Teaching a nanobody to hold a small Campylobacter protein

The target is a DUF2442 domain-containing protein from Campylobacter, possibly shown here as just one domain of a longer chain. DUF stands for "domain of unknown function".

Target sequence: MFCKITSVKALENYTLLIGFDDGKKFIYDILSLCEKFEVFRDLKTIKGLFKQVKIEPKGYALSWNSSIDISADEIYFGDTTKFVGG

The site is a greasy surface with an acidic rim. Met1, Phe2, Phe26, Phe37, Phe40 and Phe77 supply much of the grease, while Asp69, Asp73, Glu74 and Asp79 bring negative charge. Exposed backbone around Tyr76 to Gly78, and at Ser71, offers hydrogen bonds.

The binder is a nanobody, a single antibody domain that reaches its target mainly through three loops, CDR1, CDR2 and CDR3. Numbering simply runs along each chain.

Starting binder: QVQLQESGGGSVQPGGSLTLSCAASGYDDNILFTGWFRQAPGKENEGVAAISSKNGFTTYADSVKGRFTISRDNAKDTVYLRMNSLKPEDTAIYYCASATPGASRRDRPLYWGQGTQVTVSS

The two are predicted to dock like this:
């Protein structure tokens, strides 16, 4: 498996700061995902849910609940990610 | 719809080099990444290297860092894996795979090649 997540921080405006085991860090915009995938719209409509993001045990995904997750490789390789350092 | 064809496998002595090619044909305008996976006898399938179709970032398994290089030629729709300083432990069937975007891995189909054998023996 590729692209192990080692850190995540919920920022304002539905944005995440995500760090990977290779030292790279990204800003990830969840609002852009809500336009692509309807399941993420709950992160805006359910109070407090966005900030409950966690790294899944092996680090290859983030999740908010059993129904809402995103794979690490979608974050690492996707076009909605902004590289910010590492 | 997308077909992947690997080539470049073969036998080489330890310390040698090989370059694998993965040529894509067919239509899919929404590929997230293309990567190389390998399976040695008695072992699970292992990711080796991958390159993004979107942003060009690459990643490597720790076991191959500094020895293997993945690259992409967009004009030929071909991804390459240059393998240097080969070891007997690199002996495996190497598979090319491409992934489409998806929220989770459950929502994301992969396209796989048939595999090419790499053998490193002293």
């Amino acid at each position: 498996m590729f692209c192990k997540i080692t850190s995540v921080k919920a920022l304002e405006n539905y944005t995440l700061l995500i760090g990977f085991d290779d030292g790279k860090k990204f800003i990830y915009d969840i609002l852009s995902l809500c336009e692509k995938f309807e399941v993420f719209r709950d992160l805006k409509t359910i109070k407090g849910l966005f900030k409950q993001v966690k790294i899944e045990p092996k680090g290859y995904a983030l999740s908010w609940n059993s129904s809402i997750d995103i794979s690490a490789d979608e974050i690492y390789f996707g076009d909605t990610t902004k590289f910010v350092g590492g | 719809q997308v077909q992947l064809q690997e080539s470049g496998g073969g036998s080489v002595q330890p310390g040698g080099s090989l370059t694998l090619s993965c040529a894509a044909s067919g239509y899919d305008d929404n590929i997230l990444f293309t990567g190389w996976f390998r399976q040695a006898p008695g072992k699970e399938n292992e990711g080796v290297a991958a390159i993004s179709s979107k942003n060009g970032f690459t990643t490597y398994a720790d076991s191959v860092k500094g020895r293997f290089t993945i690259s992409r030629d967009n004009a030929k729709d071909t991804v390459y894996l240059r393998m240097n300083s080969l070891k007997p432990e690199d002996t495996a069937i190497y598979y090319c795979a491409s992934a489409t975007p998806g929220a989770s891995r459950r929502d994301r189909p992969l396209y796989w090649g048939q595999g090419t054998q790499v053998t490193v023996s002293s």

Every structure and every outcome below is computed, not measured: likely, perhaps, but unverified. Each mutant is compared with the incumbent, the best design so far, and replaces it only if it is predicted to bind better.

Q: True or false: relative to the incumbent, swapping asparagine 55 to tyrosine, in CDR2, would favor predicted binding to the target?

A: False; it is predicted to disfavor binding, and the starting design stays. Asn55 hydrogen-bonds through its side chain to the backbone of the target's Tyr76 and Gly78, and rests on Phe77. Tyr55 reaches the target's Phe83 instead, and the binder's Ser52 loses its own bond to the Phe77 backbone. The larger side chain probably cannot fill the small, polar role of asparagine.

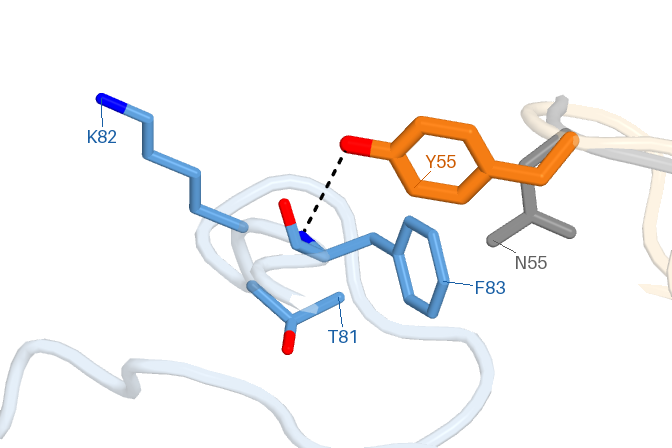
Asparagine 55 to tyrosine, with the old side chain gray, the new one orange, and the target's Thr81, Lys82 and Phe83 blue. Here and below, any dashes link polar atoms that lie close in one sampled model; the text goes by what most predictions agree on, which may be fewer bonds.

Q: Any predicted binding penalty from swapping phenylalanine 57 to arginine in CDR2, with proline 101 to arginine and alanine 103 to proline in CDR3?

A: None, and no bonus either; the prediction is about level, so the incumbent stays. Arg57 keeps the old contacts with the target's Phe26 and Tyr76, gives up Phe83, and adds a side-chain hydrogen bond to the Tyr76 backbone. Arg101 forms a salt bridge with Glu74 but sits near Lys36, a like charge. Pro103 keeps Phe37 but loses Phe40 and a backbone bond to Ser71. Gains and losses may simply cancel.

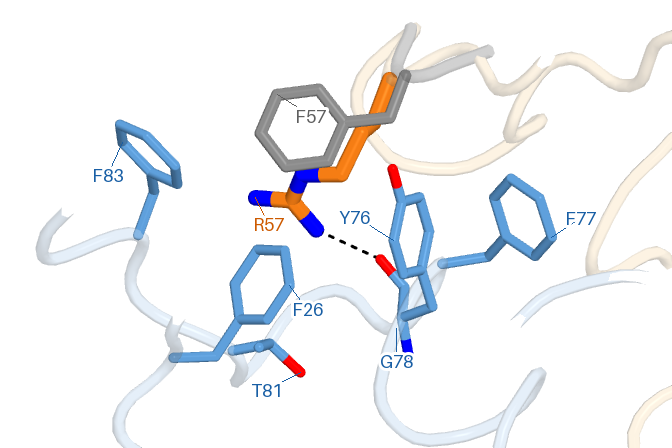
Phenylalanine 57 to arginine, near the target's Phe26, Tyr76, Phe77 and Phe83.

Q: Can you tell me whether four swaps together, phenylalanine 33 to leucine, alanine 50 to phenylalanine, asparagine 55 to glutamine and alanine 103 to arginine, improve or worsen predicted binding?

A: They worsen it, by a large margin, and the incumbent stays. In the incumbent, Phe33 and Ala50 both touch the target's Phe77, Asn55 bonds to nearby backbone, and Ala103 sits against Phe37 and Phe40. The model finds no reliable placement for this mutant, so there are no new contacts to read. Putting a charged arginine where alanine met two phenylalanines may hurt, but the swaps cannot be separated.

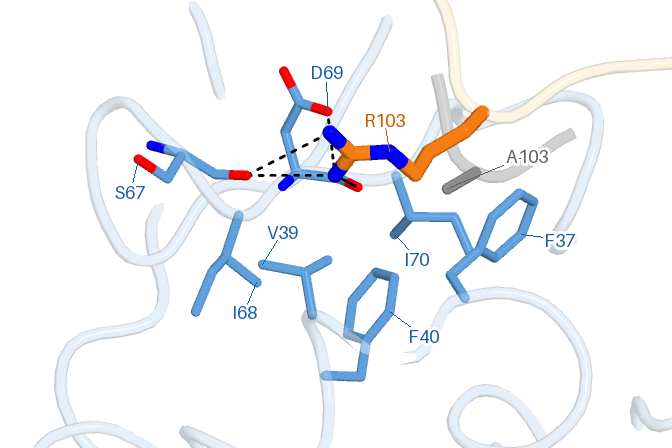
Alanine 103 to arginine, near the target's Phe37, Phe40 and Asp69.

Q: True or false: swapping alanine 50 to methionine, alone, would favor predicted binding over the incumbent?

A: False; it is predicted to disfavor binding strongly, and the incumbent stays. Ala50, in CDR2, lies against the target's Phe2 and Phe77. With methionine there, the model no longer places the binder dependably. Both residues are greasy, so size is the likelier problem: the space beside those two rings may suit only a small side chain.

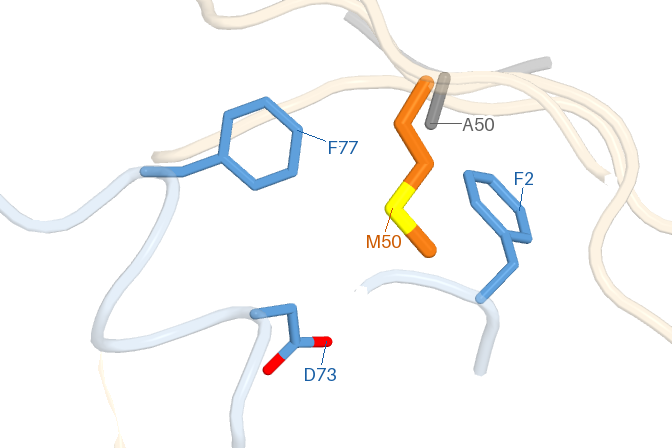
Alanine 50 to methionine, near the target's Phe2, Asp73 and Phe77.

Q: Any predicted penalty from swapping phenylalanine 33 to tryptophan, serine 52 to threonine, lysine 54 to methionine and phenylalanine 57 to tyrosine?

A: Yes, a large one, and the incumbent stays. Phe33 touches the target's Asp73 and Phe77, Ser52 bonds to the Phe77 backbone, Lys54 lies along Gly78 and Asp79, and Phe57 meets Phe26, Tyr76 and Phe83. None of this survives in a trustworthy pose. Losing lysine's positive charge beside Asp79 may contribute, though this mutant cannot show which swap matters most.

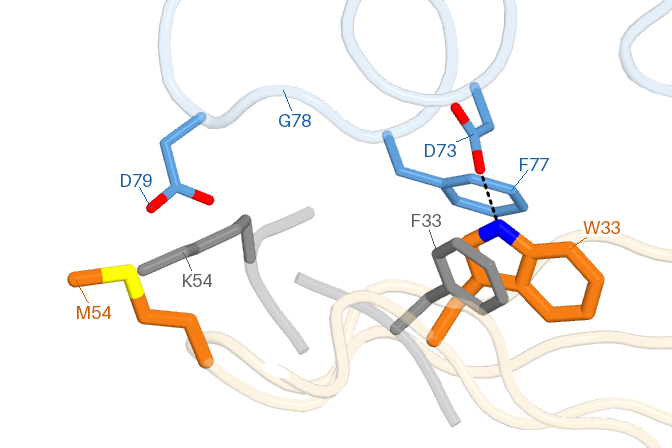
Phenylalanine 33 to tryptophan and lysine 54 to methionine, near the target's Asp73, Phe77, Gly78 and Asp79.

Q: Can you tell me whether phenylalanine 57 to arginine, threonine 59 to phenylalanine and leucine 110 to tyrosine together improve or worsen predicted binding?

A: They improve it, and this mutant becomes the incumbent. Arg57 again keeps the target's Phe26 and Tyr76 and bonds to the Tyr76 backbone. Phe59, in CDR2, extends the old threonine's contacts with Phe2 and Phe77 to Cys3 and Tyr76. Tyr110, in CDR3, hydrogen-bonds to Asp73, where leucine had no steady contact. A larger aromatic surface at 59 plausibly helps, but the credit belongs to the set.

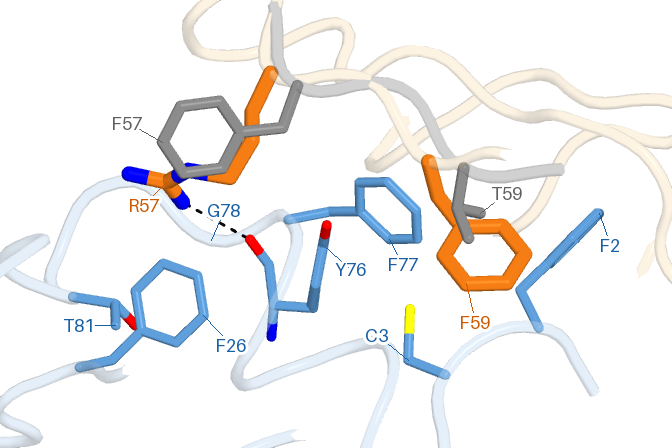
Phenylalanine 57 to arginine and threonine 59 to phenylalanine, near the target's Phe2, Phe26, Tyr76 and Phe77.

Q: True or false: swapping phenylalanine 33 to alanine, in CDR1, would favor predicted binding over the new incumbent?

A: True; it is predicted to favor binding, and alanine 33 is carried forward. Phe33 touched the target's Phe2, Asp73 and Phe77, while Ala33 keeps only Phe77. In exchange, the binder's Tyr110 now lies against Phe2 and bonds to the Met1 backbone, and Leu32 reaches Asp73. The smaller side chain probably makes room for these neighbors.

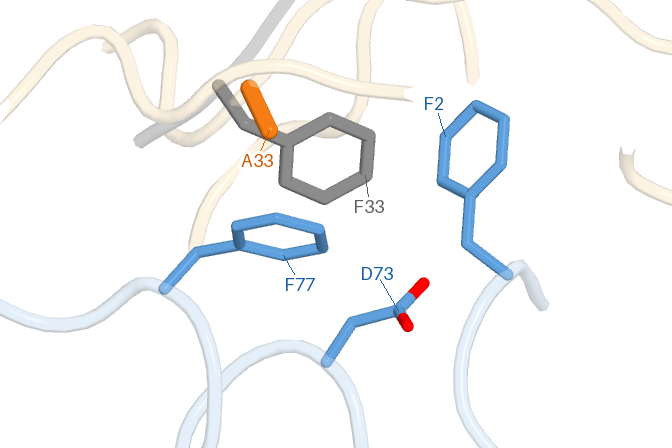
Phenylalanine 33 to alanine, near the target's Phe2, Asp73 and Phe77.

Q: Any predicted penalty from swapping alanine 50 to glycine, serine 52 to histidine, arginine 57 to proline and alanine 103 to valine?

A: Yes, a large one, and the incumbent stays. Val103 actually gains contacts, adding the target's Leu33 and Ile70 and a backbone bond to Ser71, and His52 keeps serine's bond to the Phe77 backbone. But Gly50 has little left to offer Phe77, and Pro57 loses both Phe26 and arginine's hydrogen bond. Asn55 also loses its bond to Gly78. The losses in CDR2 may outweigh the gain in CDR3.

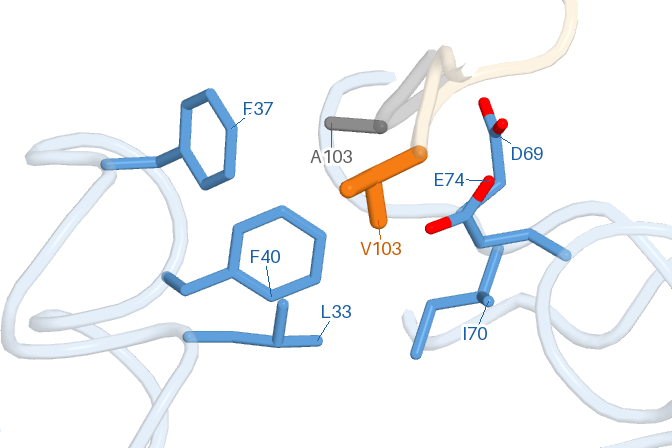
Alanine 103 to valine, near the target's Leu33, Phe37, Phe40 and Ile70.

Q: Can you tell me whether glycine 35 to aspartate, threonine 58 to serine, glycine 102 to arginine and tyrosine 110 to lysine improve or worsen predicted binding?

A: They worsen it greatly, and the incumbent stays. Gly35 is only near the target's Phe2, while the backbones of Thr58 and Gly102 bond to the target: Thr58 to Lys24 and Tyr76, Gly102 to Glu74. Tyr110 holds Met1, Phe2 and Asp73. The model offers no dependable pose for the mutant. Lysine could still attract Asp73 but lacks tyrosine's ring for Phe2, one possible factor among four.

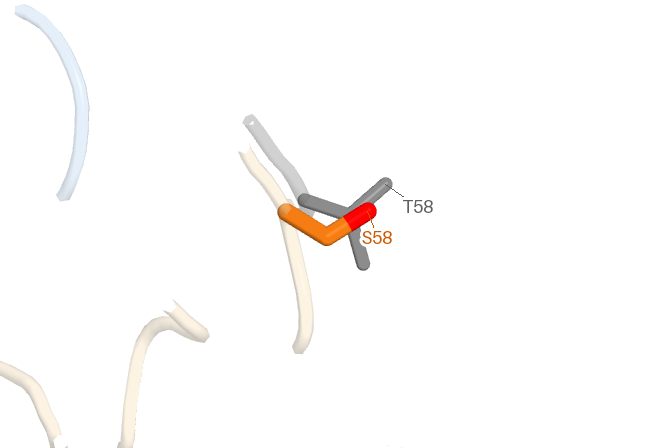
Threonine 58 to serine, with no target residue close enough to be drawn.

Q: True or false: asparagine 55 to arginine, threonine 58 to serine and phenylalanine 59 to isoleucine, all in CDR2, would together favor predicted binding?

A: False; they are predicted to disfavor binding, and the incumbent stays. Arg55 bonds to more target backbone than asparagine did, at Gly78, Asp79 and Thr81, and Ser58 keeps both backbone bonds. Ile59, however, loses the target's Phe2 while picking up Asp22, and Ser52 loses its bond to the Phe77 backbone. Isoleucine is greasy but not aromatic, which may make it a poorer partner here.

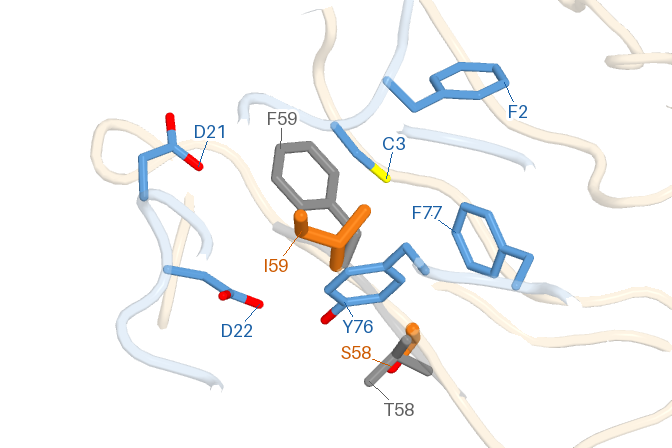
Phenylalanine 59 to isoleucine and threonine 58 to serine, near the target's Phe2, Cys3, Asp22 and Phe77.

Q: Any predicted penalty from swapping alanine 99 to valine, in CDR3?

A: None, and no bonus either; binding is predicted to be about the same, so the incumbent stays. Ala99 has no steady contact with the target, while Val99 touches Phe2. The contacts don't explain why this extra greasy touch brings no predicted benefit.

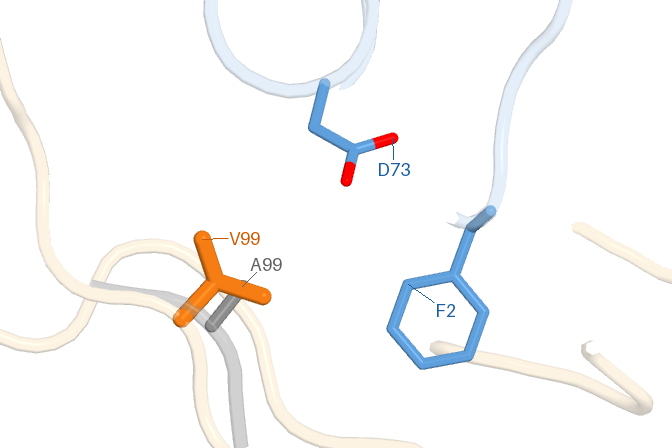
Alanine 99 to valine, near the target's Phe2 and Asp73.

Q: Can you tell me whether glycine 35 to valine, asparagine 55 to aspartate, alanine 103 to asparagine and arginine 108 to histidine improve or worsen predicted binding?

A: They worsen it by a wide margin, and the incumbent stays. Here Asn55 bonds to the target's Gly78 backbone, Ala103 rests on Phe37 and Phe40, and Arg108 lies along Met1 and Ser71. The mutant has no pose worth interpreting. Placing polar asparagine against two phenylalanines is a plausible weakness, but the four swaps remain entangled.

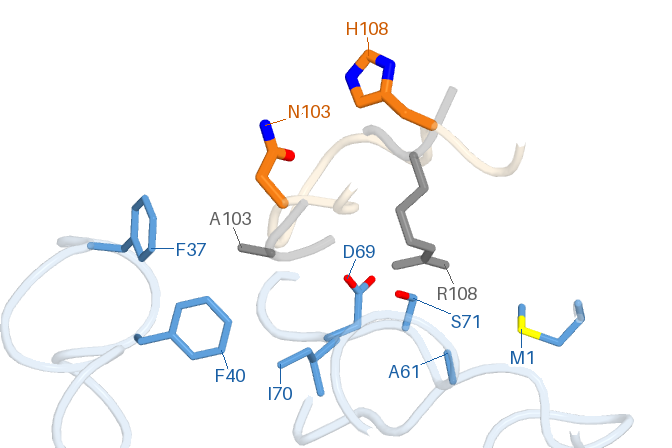
Alanine 103 to asparagine and arginine 108 to histidine, near the target's Met1, Phe37, Phe40 and Ser71.

Q: True or false: four CDR3 swaps, alanine 103 to proline, serine 104 to threonine, arginine 105 to leucine and arginine 108 to glutamine, would together favor predicted binding?

A: True; they are predicted to favor binding, and all four are carried forward. Pro103 touches the target's Leu33, Phe37, Phe40, Ile70 and Glu74, and its backbone bonds to Ser71. Thr104 trades a hydrogen bond with Asp69 for contact with Asp69 and Phe40. Leu105 gives up arginine's salt bridges to Glu56 and Asp69 but gains Met1 and Ser71. Gln108 bonds to Ser71 and Glu74. Greasier side chains probably suit this greasy stretch, though no single swap is isolated.

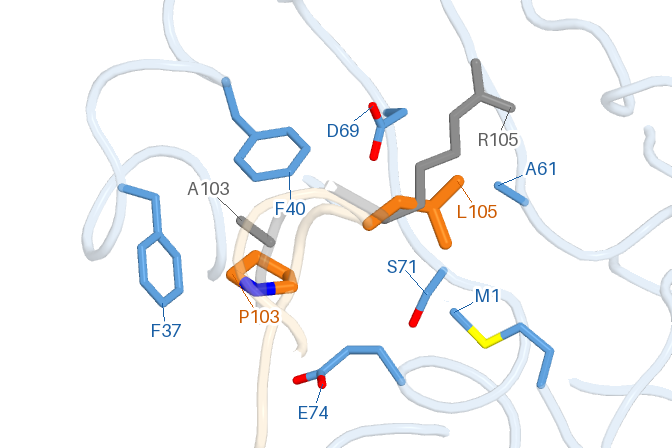
Alanine 103 to proline and arginine 105 to leucine, near the target's Met1, Phe37, Phe40 and Ala61.

Q: Any predicted penalty from swapping glycine 35 to serine, phenylalanine 59 to tryptophan and leucine 105 to methionine?

A: Yes, a large one, and the incumbent stays. Trp59 keeps all of phenylalanine's partners, and Ser35 now touches the target's Phe2. Met105 loses Met1, and elsewhere Gly102 loses its backbone bond to Glu74. These modest changes don't fully explain so large a predicted drop.

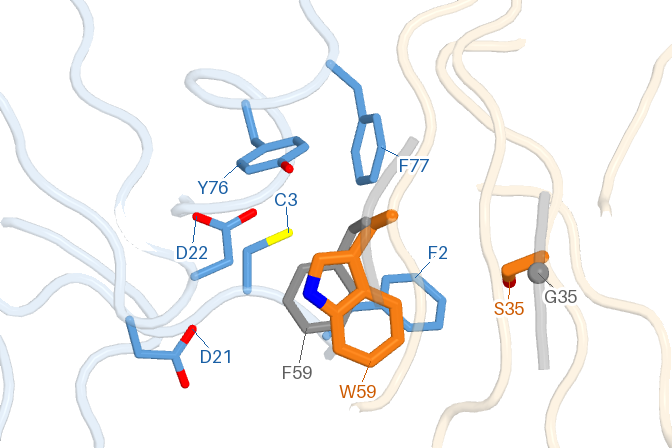
Phenylalanine 59 to tryptophan and glycine 35 to serine, near the target's Phe2, Cys3, Tyr76 and Phe77.

Q: Can you tell me whether phenylalanine 59 to tryptophan, proline 103 to leucine, arginine 106 to valine and glutamine 108 to arginine improve or worsen predicted binding?

A: They worsen it, and the incumbent stays. Trp59 gains contacts with the target's Asp21 and Asp22, including a hydrogen bond to Asp21. Against that, Leu103 loses Leu33 and Ile70, Val106 loses arginine's bond to the Ser66 backbone, and Arg108 loses glutamine's bonds to Ser71 and Glu74. Valine has no polar group to replace arginine's bond, a likely part of the cost.

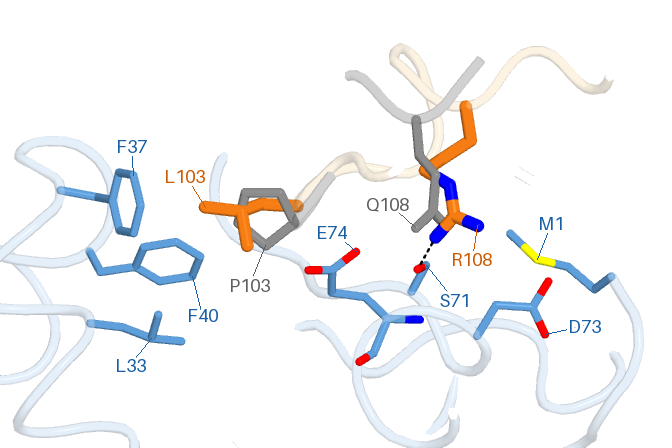
Proline 103 to leucine and glutamine 108 to arginine, near the target's Leu33, Phe37, Ser71 and Glu74.

Q: True or false: swapping serine 52 to threonine, alone, would favor predicted binding over the incumbent?

A: False; it is predicted to disfavor binding strongly, and the incumbent stays. Thr52 still touches the target's Phe77 but loses serine's bond to its backbone. Asn55 loses Gly78, and Leu32 loses Asp73 and Phe77. Lys54 gains a salt bridge with Asp79, which evidently doesn't compensate in the model. Threonine is only slightly bulkier, so the fit here looks tight.

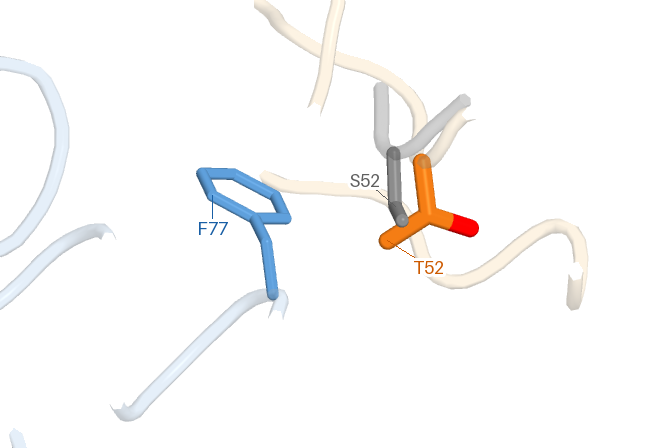
Serine 52 to threonine, near the target's Phe77.

The overall best is therefore the mutant that brought in proline 103, threonine 104, leucine 105 and glutamine 108, on top of alanine 33, arginine 57, phenylalanine 59 and tyrosine 110. It is predicted to bind far better than the starting design.

Final binder: QVQLQESGGGSVQPGGSLTLSCAASGYDDNILATGWFRQAPGKENEGVAAISSKNGRTFYADSVKGRFTISRDNAKDTVYLRMNSLKPEDTAIYYCASATPGPTLRDQPYYWGQGTQVTVSS

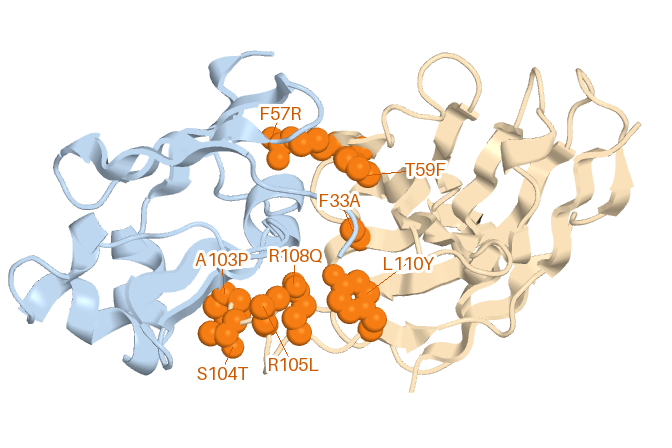
The whole final complex, with the target pale blue, the binder pale orange, and the side chains that differ from the start shown as orange spheres.

What does this target want from a binder? Around its Phe77, the predictions favor small side chains. Alanine 50 and serine 52 each do far better than a slightly larger residue tried alone, and alanine 33 beats phenylalanine. Asparagine 55 is also worth keeping: tyrosine alone is worse, and every group that replaces it fares badly.

Beside Phe2, Cys3 and Tyr76, the predictions favor an aromatic residue at 59. Phenylalanine is the safest choice, since isoleucine and tryptophan appear only in losing groups. Arginine 57 appears in level and better groups, and tyrosine 110 joins a ring for Phe2 with a hydrogen bond to Asp73.

In CDR3, the favored pattern is compact and greasy at 103 and greasy at 105, facing Phe37, Phe40, Met1 and Ala61, with glutamine 108 bonding to Ser71 and Glu74 and arginine 106 reaching the Ser66 backbone. These residues were tested only in groups, so their separate worth is uncertain.

Avoid bulk at 50 and 52, and be wary of polar or charged residues at 103 and of any change at glycine 35, which appears only in groups that do far worse. Don't chase single contacts, either: an added salt bridge or greasy touch often brings no predicted gain when the surrounding fit is lost.